# Editing a nanobody against ribosomal protein bS20

The target was small ribosomal subunit protein bS20: MAHHKSAIKRIKQNEKRNARNRHQKSTLKTYIKRVREAVESKDKEAAVAALQVAIPVIDKTATKGVIHKANASRSVSRLTKLVNTLG

The starting nanobody, numbered sequentially along its chain, was: QLQLVESGGGLVQAGGSMRLSCAASGTITYNYMGWHRQAPGKQRELVARIRDDGTDYDDSVKGRFTISRDNTKNTVYLQMNSLKVEDTAVYYCAAYFYIKFGGGVYLLVYWGQGTQVTVSS

Computed backbone of the complex, before any changes:
Amino acid sequence: MAHHKSAIKRIKQNEKRNARNRHQKSTLKTYIKRVREAVESKDKEAAVAALQVAIPVIDKTATKGVIHKANASRSVSRLTKLVNTLG
Amino acid sequence: QLQLVESGGGLVQAGGSMRLSCAASGTITYNYMGWHRQAPGKQRELVARIRDDGTDYDDSVKGRFTISRDNTKNTVYLQMNSLKVEDTAVYYCAAYFYIKFGGGVYLLVYWGQGTQVTVSS
Repeated sequence: MAHHKSAIKRIKQNEKRNARNRHQKSTLKTYIKRVREAVESKDKEAAVAALQVAIPVIDKTATKGVIHKANASRSVSRLTKLVNTLG
Repeated sequence: QLQLVESGGGLVQAGGSMRLSCAASGTITYNYMGWHRQAPGKQRELVARIRDDGTDYDDSVKGRFTISRDNTKNTVYLQMNSLKVEDTAVYYCAAYFYIKFGGGVYLLVYWGQGTQVTVSS
């Protein structure tokens, strides 16, 4: 029977998926942090540049199913509002 | 990067007129422009916006203020007539960019440095 081989394959695939998800979430957190740091520094130009770079990372994270699409849209909305507080 | 340069502010007597200008320059393309103002101790508020499909005004300035643009100079103007003491504020030019994401549209705003308008009685 292939029961044992199927279970092993599922465990290996789950471990790969979990590692990819953790990496993608860490990457996402890094790019969001860069937007927030630029805003804290009162640097509009850097904040806009950081936001523009963060948007495709947010999109990729949602497309991979690592975060919900609604959460991705909320993140873009909140970050855009944050950047807009700079003069 | 985008640069917004405001001019035309100053001191004016109530009932008078003043015209503000905002020239946009730089490498970033914006979707539309507008004017906001911030009176002492108050939040910044919309005064007027000009888009390809029309203009919007705050109710407090309708009939007194006119926003217009000269696309050949990338400049918007705010003509302010029948000025009142309560119009006293720092006036900010704004340029707006659309961010399209997840089927929605979000606005990124670039601000000018502001120009003081003081209306004396």

All structures and binding effects here are computed predictions that only experiments could confirm.

Design 1. Tyr106→Lys and Tyr110→Asn, both in the binder's CDR3 loop, were predicted to make binding far weaker than at the start. Tyr106 had rested against target Val76 and Ser77, and Tyr110 against target Lys44 and Val48. With both rings replaced by polar side chains, the model found no reliable binding arrangement, suggesting that at least one supplied important packing.

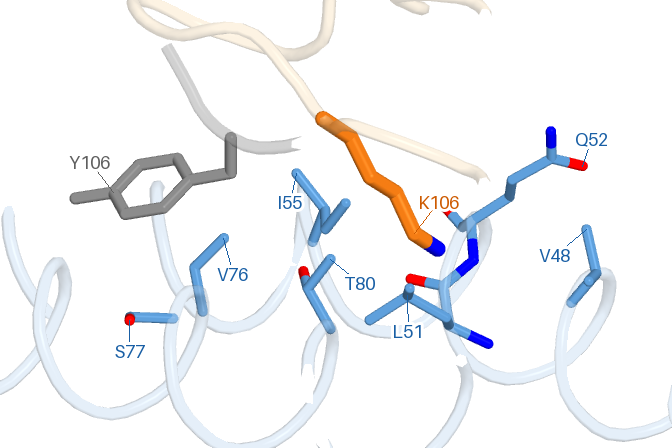
Tyr106→Lys overlaid on the earlier pose near target Val76, Ser77 and Thr80, with the old side chain gray, the new one orange and target residues blue. In every panel, a dashed line is a polar contact in that particular model; the text follows the consensus of the predictions, so the two can differ.

Design 2. Phe97→Lys and Val109→Tyr, in CDR3, were favored by the calculation over the start, and this design became the running best. Phe97 had made no lasting contact, whereas Lys97 brushed target Gln52. Tyr109 kept the valine's backbone hydrogen bonds to target Lys44 and Asn84, along with its packing against Asn84. Such similar contacts did not explain the gain or show which edit produced it.

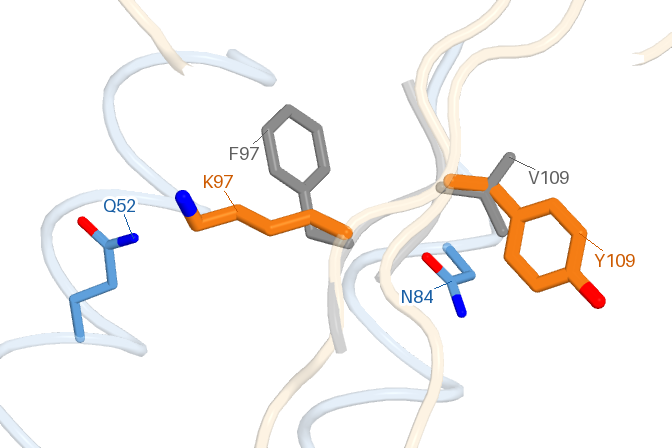
Val109→Tyr and Phe97→Lys, with target Gln52 and Asn84.

Design 3. With Leu107→Ile and Tyr110→Lys, the nanobody was far less likely to bind, by the model, than design 2. Leu107 had formed a backbone hydrogen bond to target Asn84, but the binder shifted and Ile107 lay against target Val48 and Leu51 instead. Lys110 lost the tyrosine's light contacts with target Lys44, Val48 and Gly87. New packing appeared elsewhere, while binder Phe101 left target Ile58 and binder Tyr106 left target Val76, apparently a poor exchange.

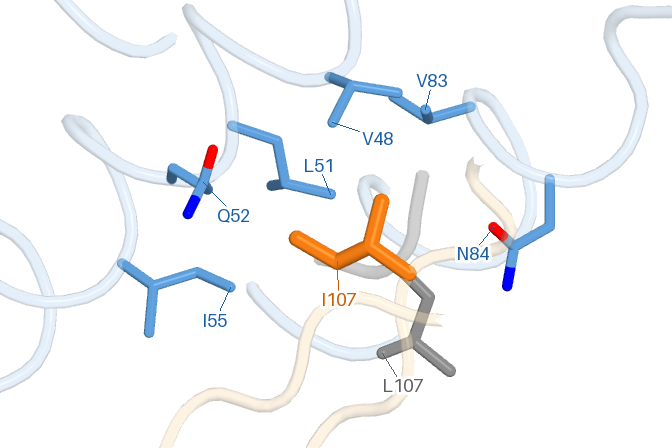
Leu107→Ile near target Val48, Leu51 and Asn84, with the old binder overlaid on the new pose.

Design 4. Thr29→Pro in CDR1 and Tyr106→His in CDR3 gave a design predicted to bind more weakly than the running best. Position 29 made no stable target contact in either form. His106 still met target Ser77 and Thr80 but lost the tyrosine's contact with Val76. A smaller, more polar ring may have covered that hydrophobic spot less well, though a cost from the proline could not be excluded.

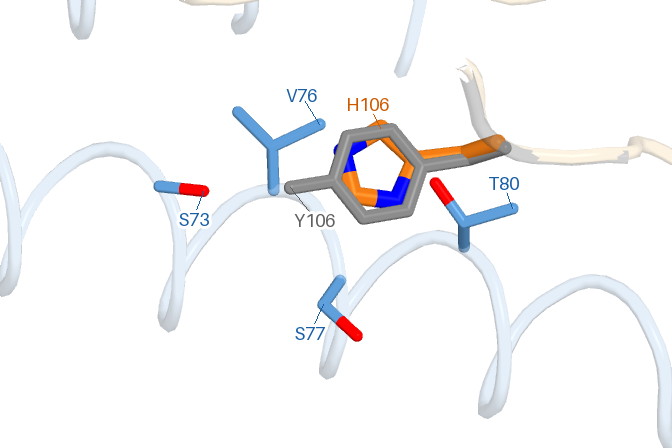
Tyr106→His beside target Val76, Ser77 and Thr80.

Design 5. The calculation strongly disfavored Phe101→Met with Tyr106→Leu. In the running best, Phe101 of CDR3 sat among target Ile55, Ile58, Asp59, Ala72, Ser73 and Val76, while Tyr106 covered the neighboring patch. The edited nanobody could not be placed with confidence. Both replacements were hydrophobic, so the loss hinted that this helical surface needed the breadth and shape of a ring at one or both sites.

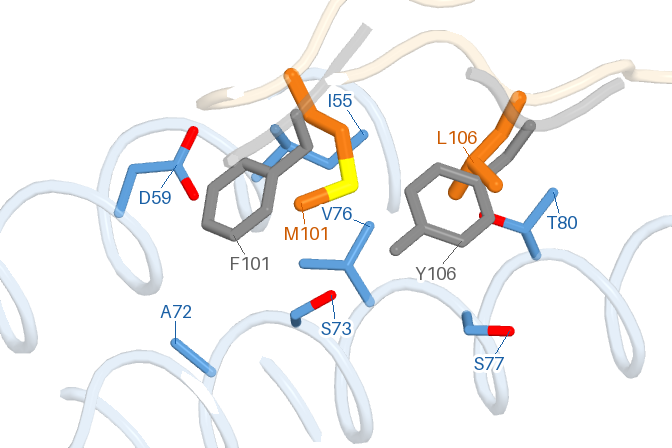
Phe101→Met and Tyr106→Leu, with target Ile55, Asp59, Val76 and Thr80.

Design 6. Phe101→His, Leu107→Ser, Leu108→Gln and Tyr110→Phe together made binding much less likely, by the model. Leu108 had packed against target Val48, Leu51 and Val83, and Phe101 had occupied its own largely hydrophobic patch. No convincing complex emerged afterward. Polar groups are costly to bury without hydrogen-bond partners, which offered a plausible reason, although the four edits could not be separated.

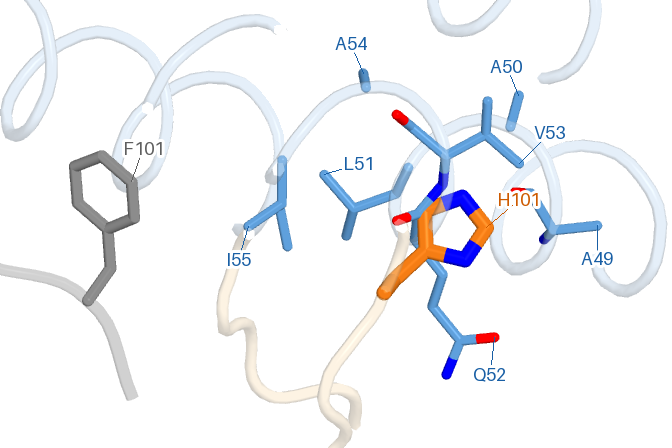
Phe101→His overlaid on the earlier pose, with target Leu51, Gln52 and Ile55.

Design 7. A design carrying Tyr96→Glu and Leu107→Thr in CDR3 was predicted to bind more tightly than design 2 and replaced it as the running best. Neither residue at position 96 held a steady target contact, and Thr107 preserved the backbone hydrogen bond to target Asn84. Elsewhere, binder Ile99 gained packing against target Leu51, while binder Tyr109 lost its packing against target Asn84. The benefit may have been indirect, since contacts at the edited sites did not account for it.

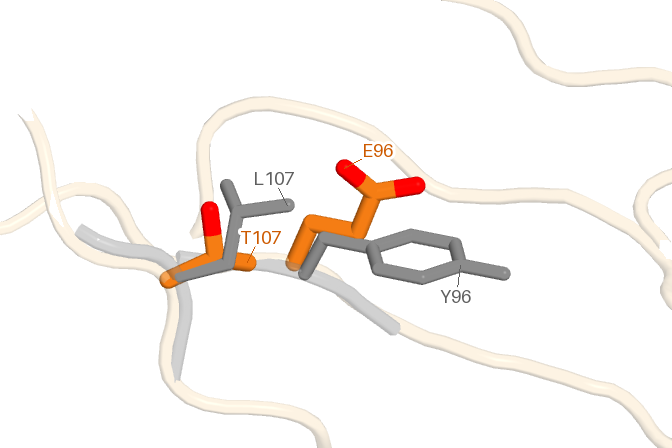
Leu107→Thr and Tyr96→Glu, with no target residue near enough to draw.

Design 8. Ile99→Val and Tyr106→Leu led to far weaker predicted binding than design 7. Ile99, in CDR3, had packed against target Leu51 and Ile55, but the shorter valine only grazed Ile55. Binder Phe101 also lost target Ile58. Leu106 reached the same target residues as the tyrosine, so reduced hydrophobic contact at position 99 was one possible cause and the missing ring at 106 another.

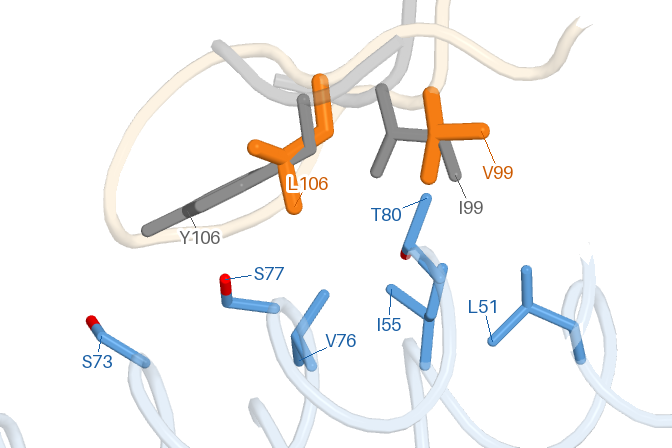
Tyr106→Leu and Ile99→Val, with target Leu51, Ile55, Val76 and Thr80.

Design 9. Lys97→Leu and Thr107→His were heavily disfavored by the calculation. Position 97 still skimmed target Gln52, and position 107 kept its backbone hydrogen bond to target Asn84. Binder Trp111 gained a hydrogen bond to the backbone of target Gly87, while binder Ile99 lost target Leu51. These modest changes left the size of the drop unexplained.

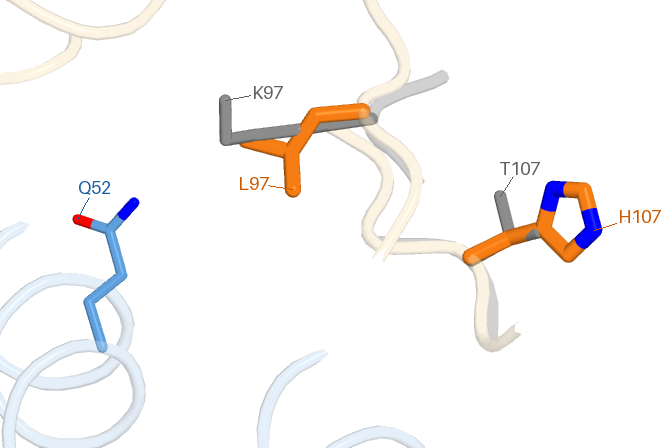
Thr107→His and Lys97→Leu, with target Gln52.

Design 10. Ile99→Phe with Thr107→Val was less likely to bind, by the model, than the running best. The larger Phe99 kept target Ile55 and traded Leu51 for Val76 and Thr80, while Val107 retained the backbone bond to target Asn84. Binder Tyr109 regained its packing there, but binder Tyr106 and Leu108 both lost contact with target Thr80. The new ring may have displaced its neighbors, or the loss of threonine's hydroxyl may have mattered.

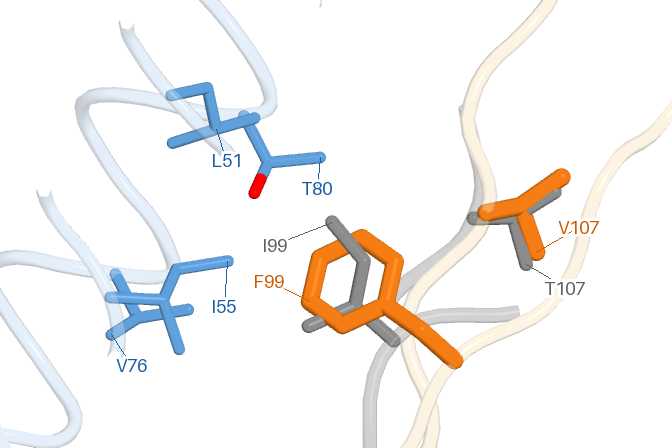
Ile99→Phe and Thr107→Val, with target Leu51, Ile55, Val76 and Thr80.

Design 11. Ile28→Tyr in CDR1, with Lys97→Arg, Gly102→Ala and Tyr106→Phe in CDR3, was predicted to bind much more weakly. Position 28 stayed out of steady contact, and Phe106 kept the tyrosine's partners. Arg97 gained a hydrogen bond to target Gln52, and Ala102 met target Asp59 through packing and a backbone hydrogen bond. However, the binder shifted, separating its Gln1, Ile99 and Phe101 from target Glu45, Leu51 and Ile58, respectively. The added hydrogen bonds apparently did not make up for that disruption.

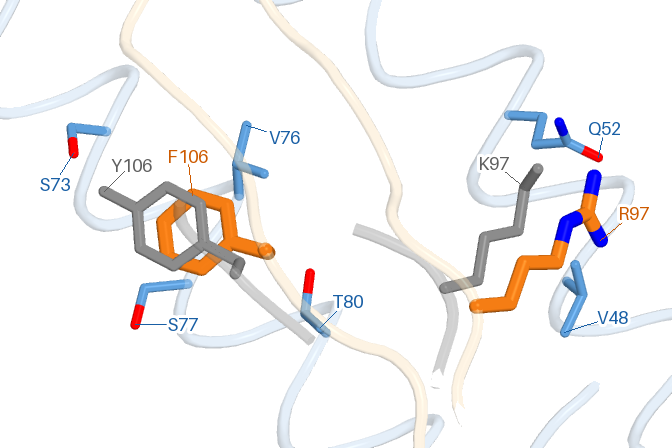
Tyr106→Phe and Lys97→Arg, with target Gln52, Val76, Ser77 and Thr80.

Design 12. Met33→Leu in CDR1, Arg51→Ser in CDR2, and Ile99→Phe and Gly102→Arg in CDR3 were favored by the calculation over design 7, and all four were carried forward. Gly102 had only brushed target Ser73. Arg102 formed a salt bridge with target Asp59 and hydrogen bonds to that residue's backbone and to target Thr63, a good use of a long, positively charged side chain. Phe99 again lay against target Ile55, Val76 and Thr80, and binder positions 33 and 51 made no lasting contact before or after. Binder Tyr109 and Trp111 gained contacts with target Asn84, while binder Phe101, Tyr106 and Leu108 each lost some packing. Arg102 was a plausible source of the gain, but no design isolated it.

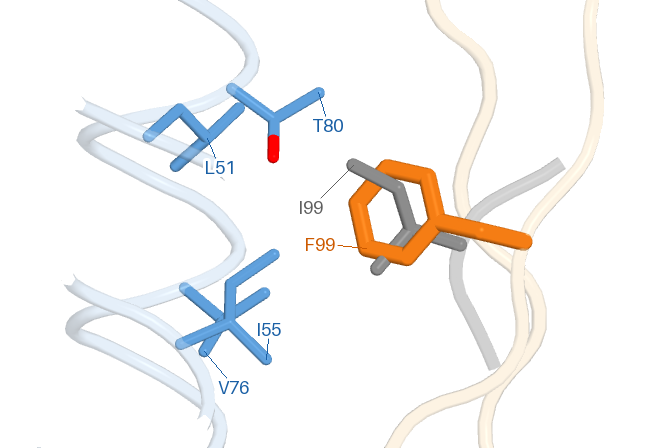
Ile99→Phe among target Leu51, Ile55, Val76 and Thr80.

Design 13. Phe99→Tyr, Thr107→Lys, Tyr109→His and Tyr110→Asn left the nanobody far less likely to bind, by the model, than design 12, now the running best. Phe99 had covered a mostly hydrophobic patch, positions 107 and 109 had made backbone bonds to target Asn84, and Tyr110 had leaned on target Lys44 and Val48. No dependable pose remained, perhaps because more polar side chains disturbed several parts of the interface at once.

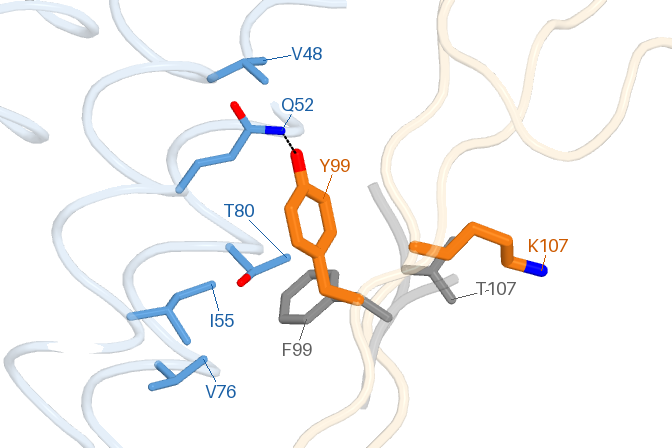
Phe99→Tyr and Thr107→Lys, with target Val48, Ile55, Val76 and Thr80.

Design 14. Predicted binding was much weaker after Phe101→Glu, Arg102→Tyr, Leu108→His and Tyr110→His. The model could not settle on a complex. In the previous arrangement, Glu101 would have brought a negative charge close to target Asp59 and its hydrophobic neighbors, while Tyr102 could not have kept the salt bridge. The histidines also replaced side chains that had packed against target Val83, Lys44 and Val48. Any of these changes could have contributed.

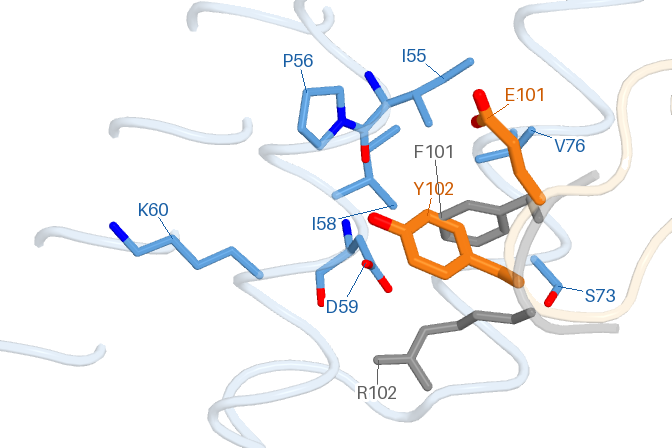
Arg102→Tyr and Phe101→Glu overlaid on the earlier pose, with target Ile55, Asp59, Lys60 and Val76.

Design 15. Phe101→Tyr and Arg102→Lys were disfavored by the calculation. Tyr101 kept the phenylalanine's packing and added a hydrogen bond to target Asp59. Lys102 preserved the salt bridge but lost the hydrogen bonds to the Asp59 backbone and target Thr63, and binder Leu108 lost target Val83. Positive charge alone may not have replaced arginine's broad hydrogen-bonding group, though the hydroxyl at 101 could also have carried a cost.

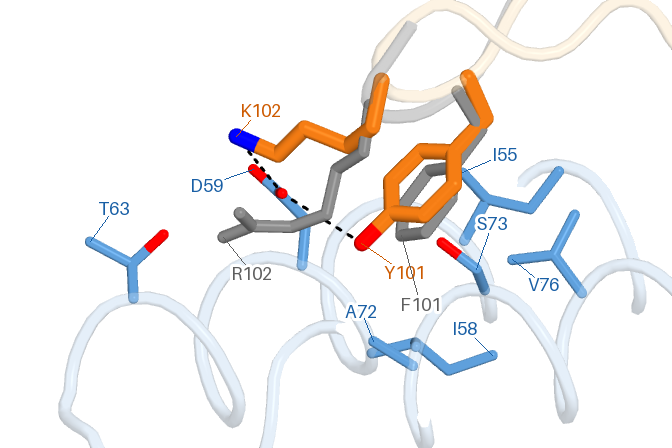
Phe101→Tyr and Arg102→Lys, with target Ile55, Asp59, Thr63 and Val76.

Design 16. With Phe99→Leu, Arg102→Gly, Tyr106→Phe and Tyr110→Pro, the design was predicted to bind far more weakly than the running best. The edits removed the side chain that had held target Asp59 and Thr63, the rings at positions 99 and 110, and the hydroxyl at 106. No reliable placement was found. Beyond those losses, proline may have distorted the backbone beside binder Tyr109, which had hydrogen-bonded to the target.

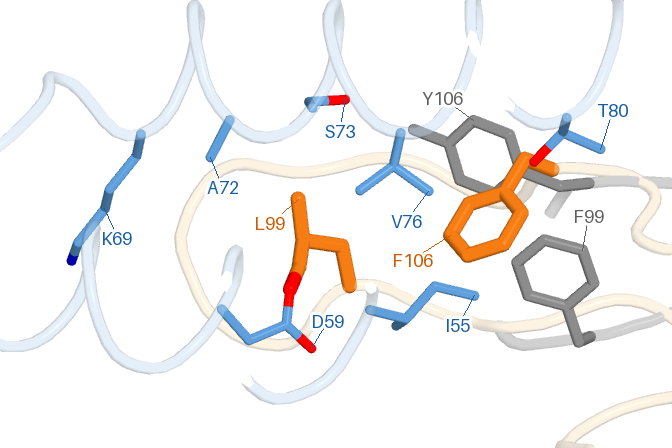
Tyr106→Phe and Phe99→Leu, with target Ile55, Asp59, Val76 and Thr80.

Design 12 was the best overall and was predicted to bind far more tightly than the start. It carried Met33→Leu, Arg51→Ser, Tyr96→Glu, Phe97→Lys, Ile99→Phe, Gly102→Arg, Leu107→Thr and Val109→Tyr, and its interface was modelled with confidence.

Its sequence was: QLQLVESGGGLVQAGGSMRLSCAASGTITYNYLGWHRQAPGKQRELVARISDDGTDYDDSVKGRFTISRDNTKNTVYLQMNSLKVEDTAVYYCAAEKYFKFRGGVYTLYYWGQGTQVTVSS

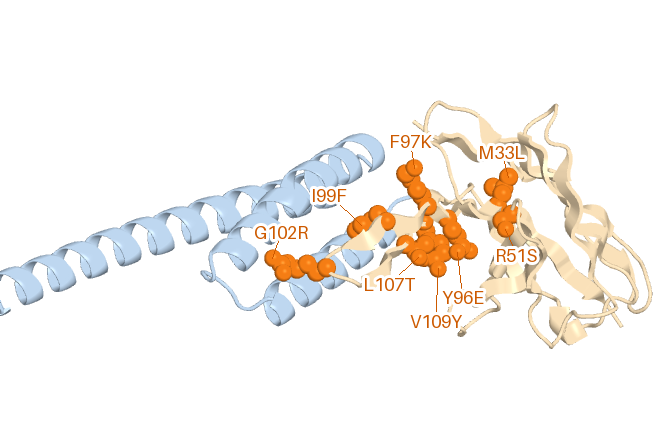
The final complex, with the target pale blue, the binder pale orange and side chains that differ from the start as orange spheres.

Against this target, the predictions favored a CDR3 that laid aromatic rings along the helices. Binder Phe99 and Phe101 covered the patch around target Ile55 and Val76, Tyr106 met target Val76 and Ser77, and Tyr110 met target Lys44 and Val48. Position 99 appeared to suit a bulky hydrophobic residue, with isoleucine also serving and phenylalanine favored in only one of two combinations. Binder Leu108 added packing against target Val83.

The favored polar contacts came from binder Arg102, reaching target Asp59 and Thr63, and from backbone hydrogen bonds linking binder Thr107 and Tyr109 to target Asn84, supported by framework Trp111. The calculation disfavored every design that replaced Phe101, Tyr106, Leu108, Tyr110 or, once present, Arg102, although each such design carried several edits. The predictions therefore favored keeping those side chains, avoiding smaller or more polar residues at the packing sites, and not trading established packing for an isolated hydrogen bond.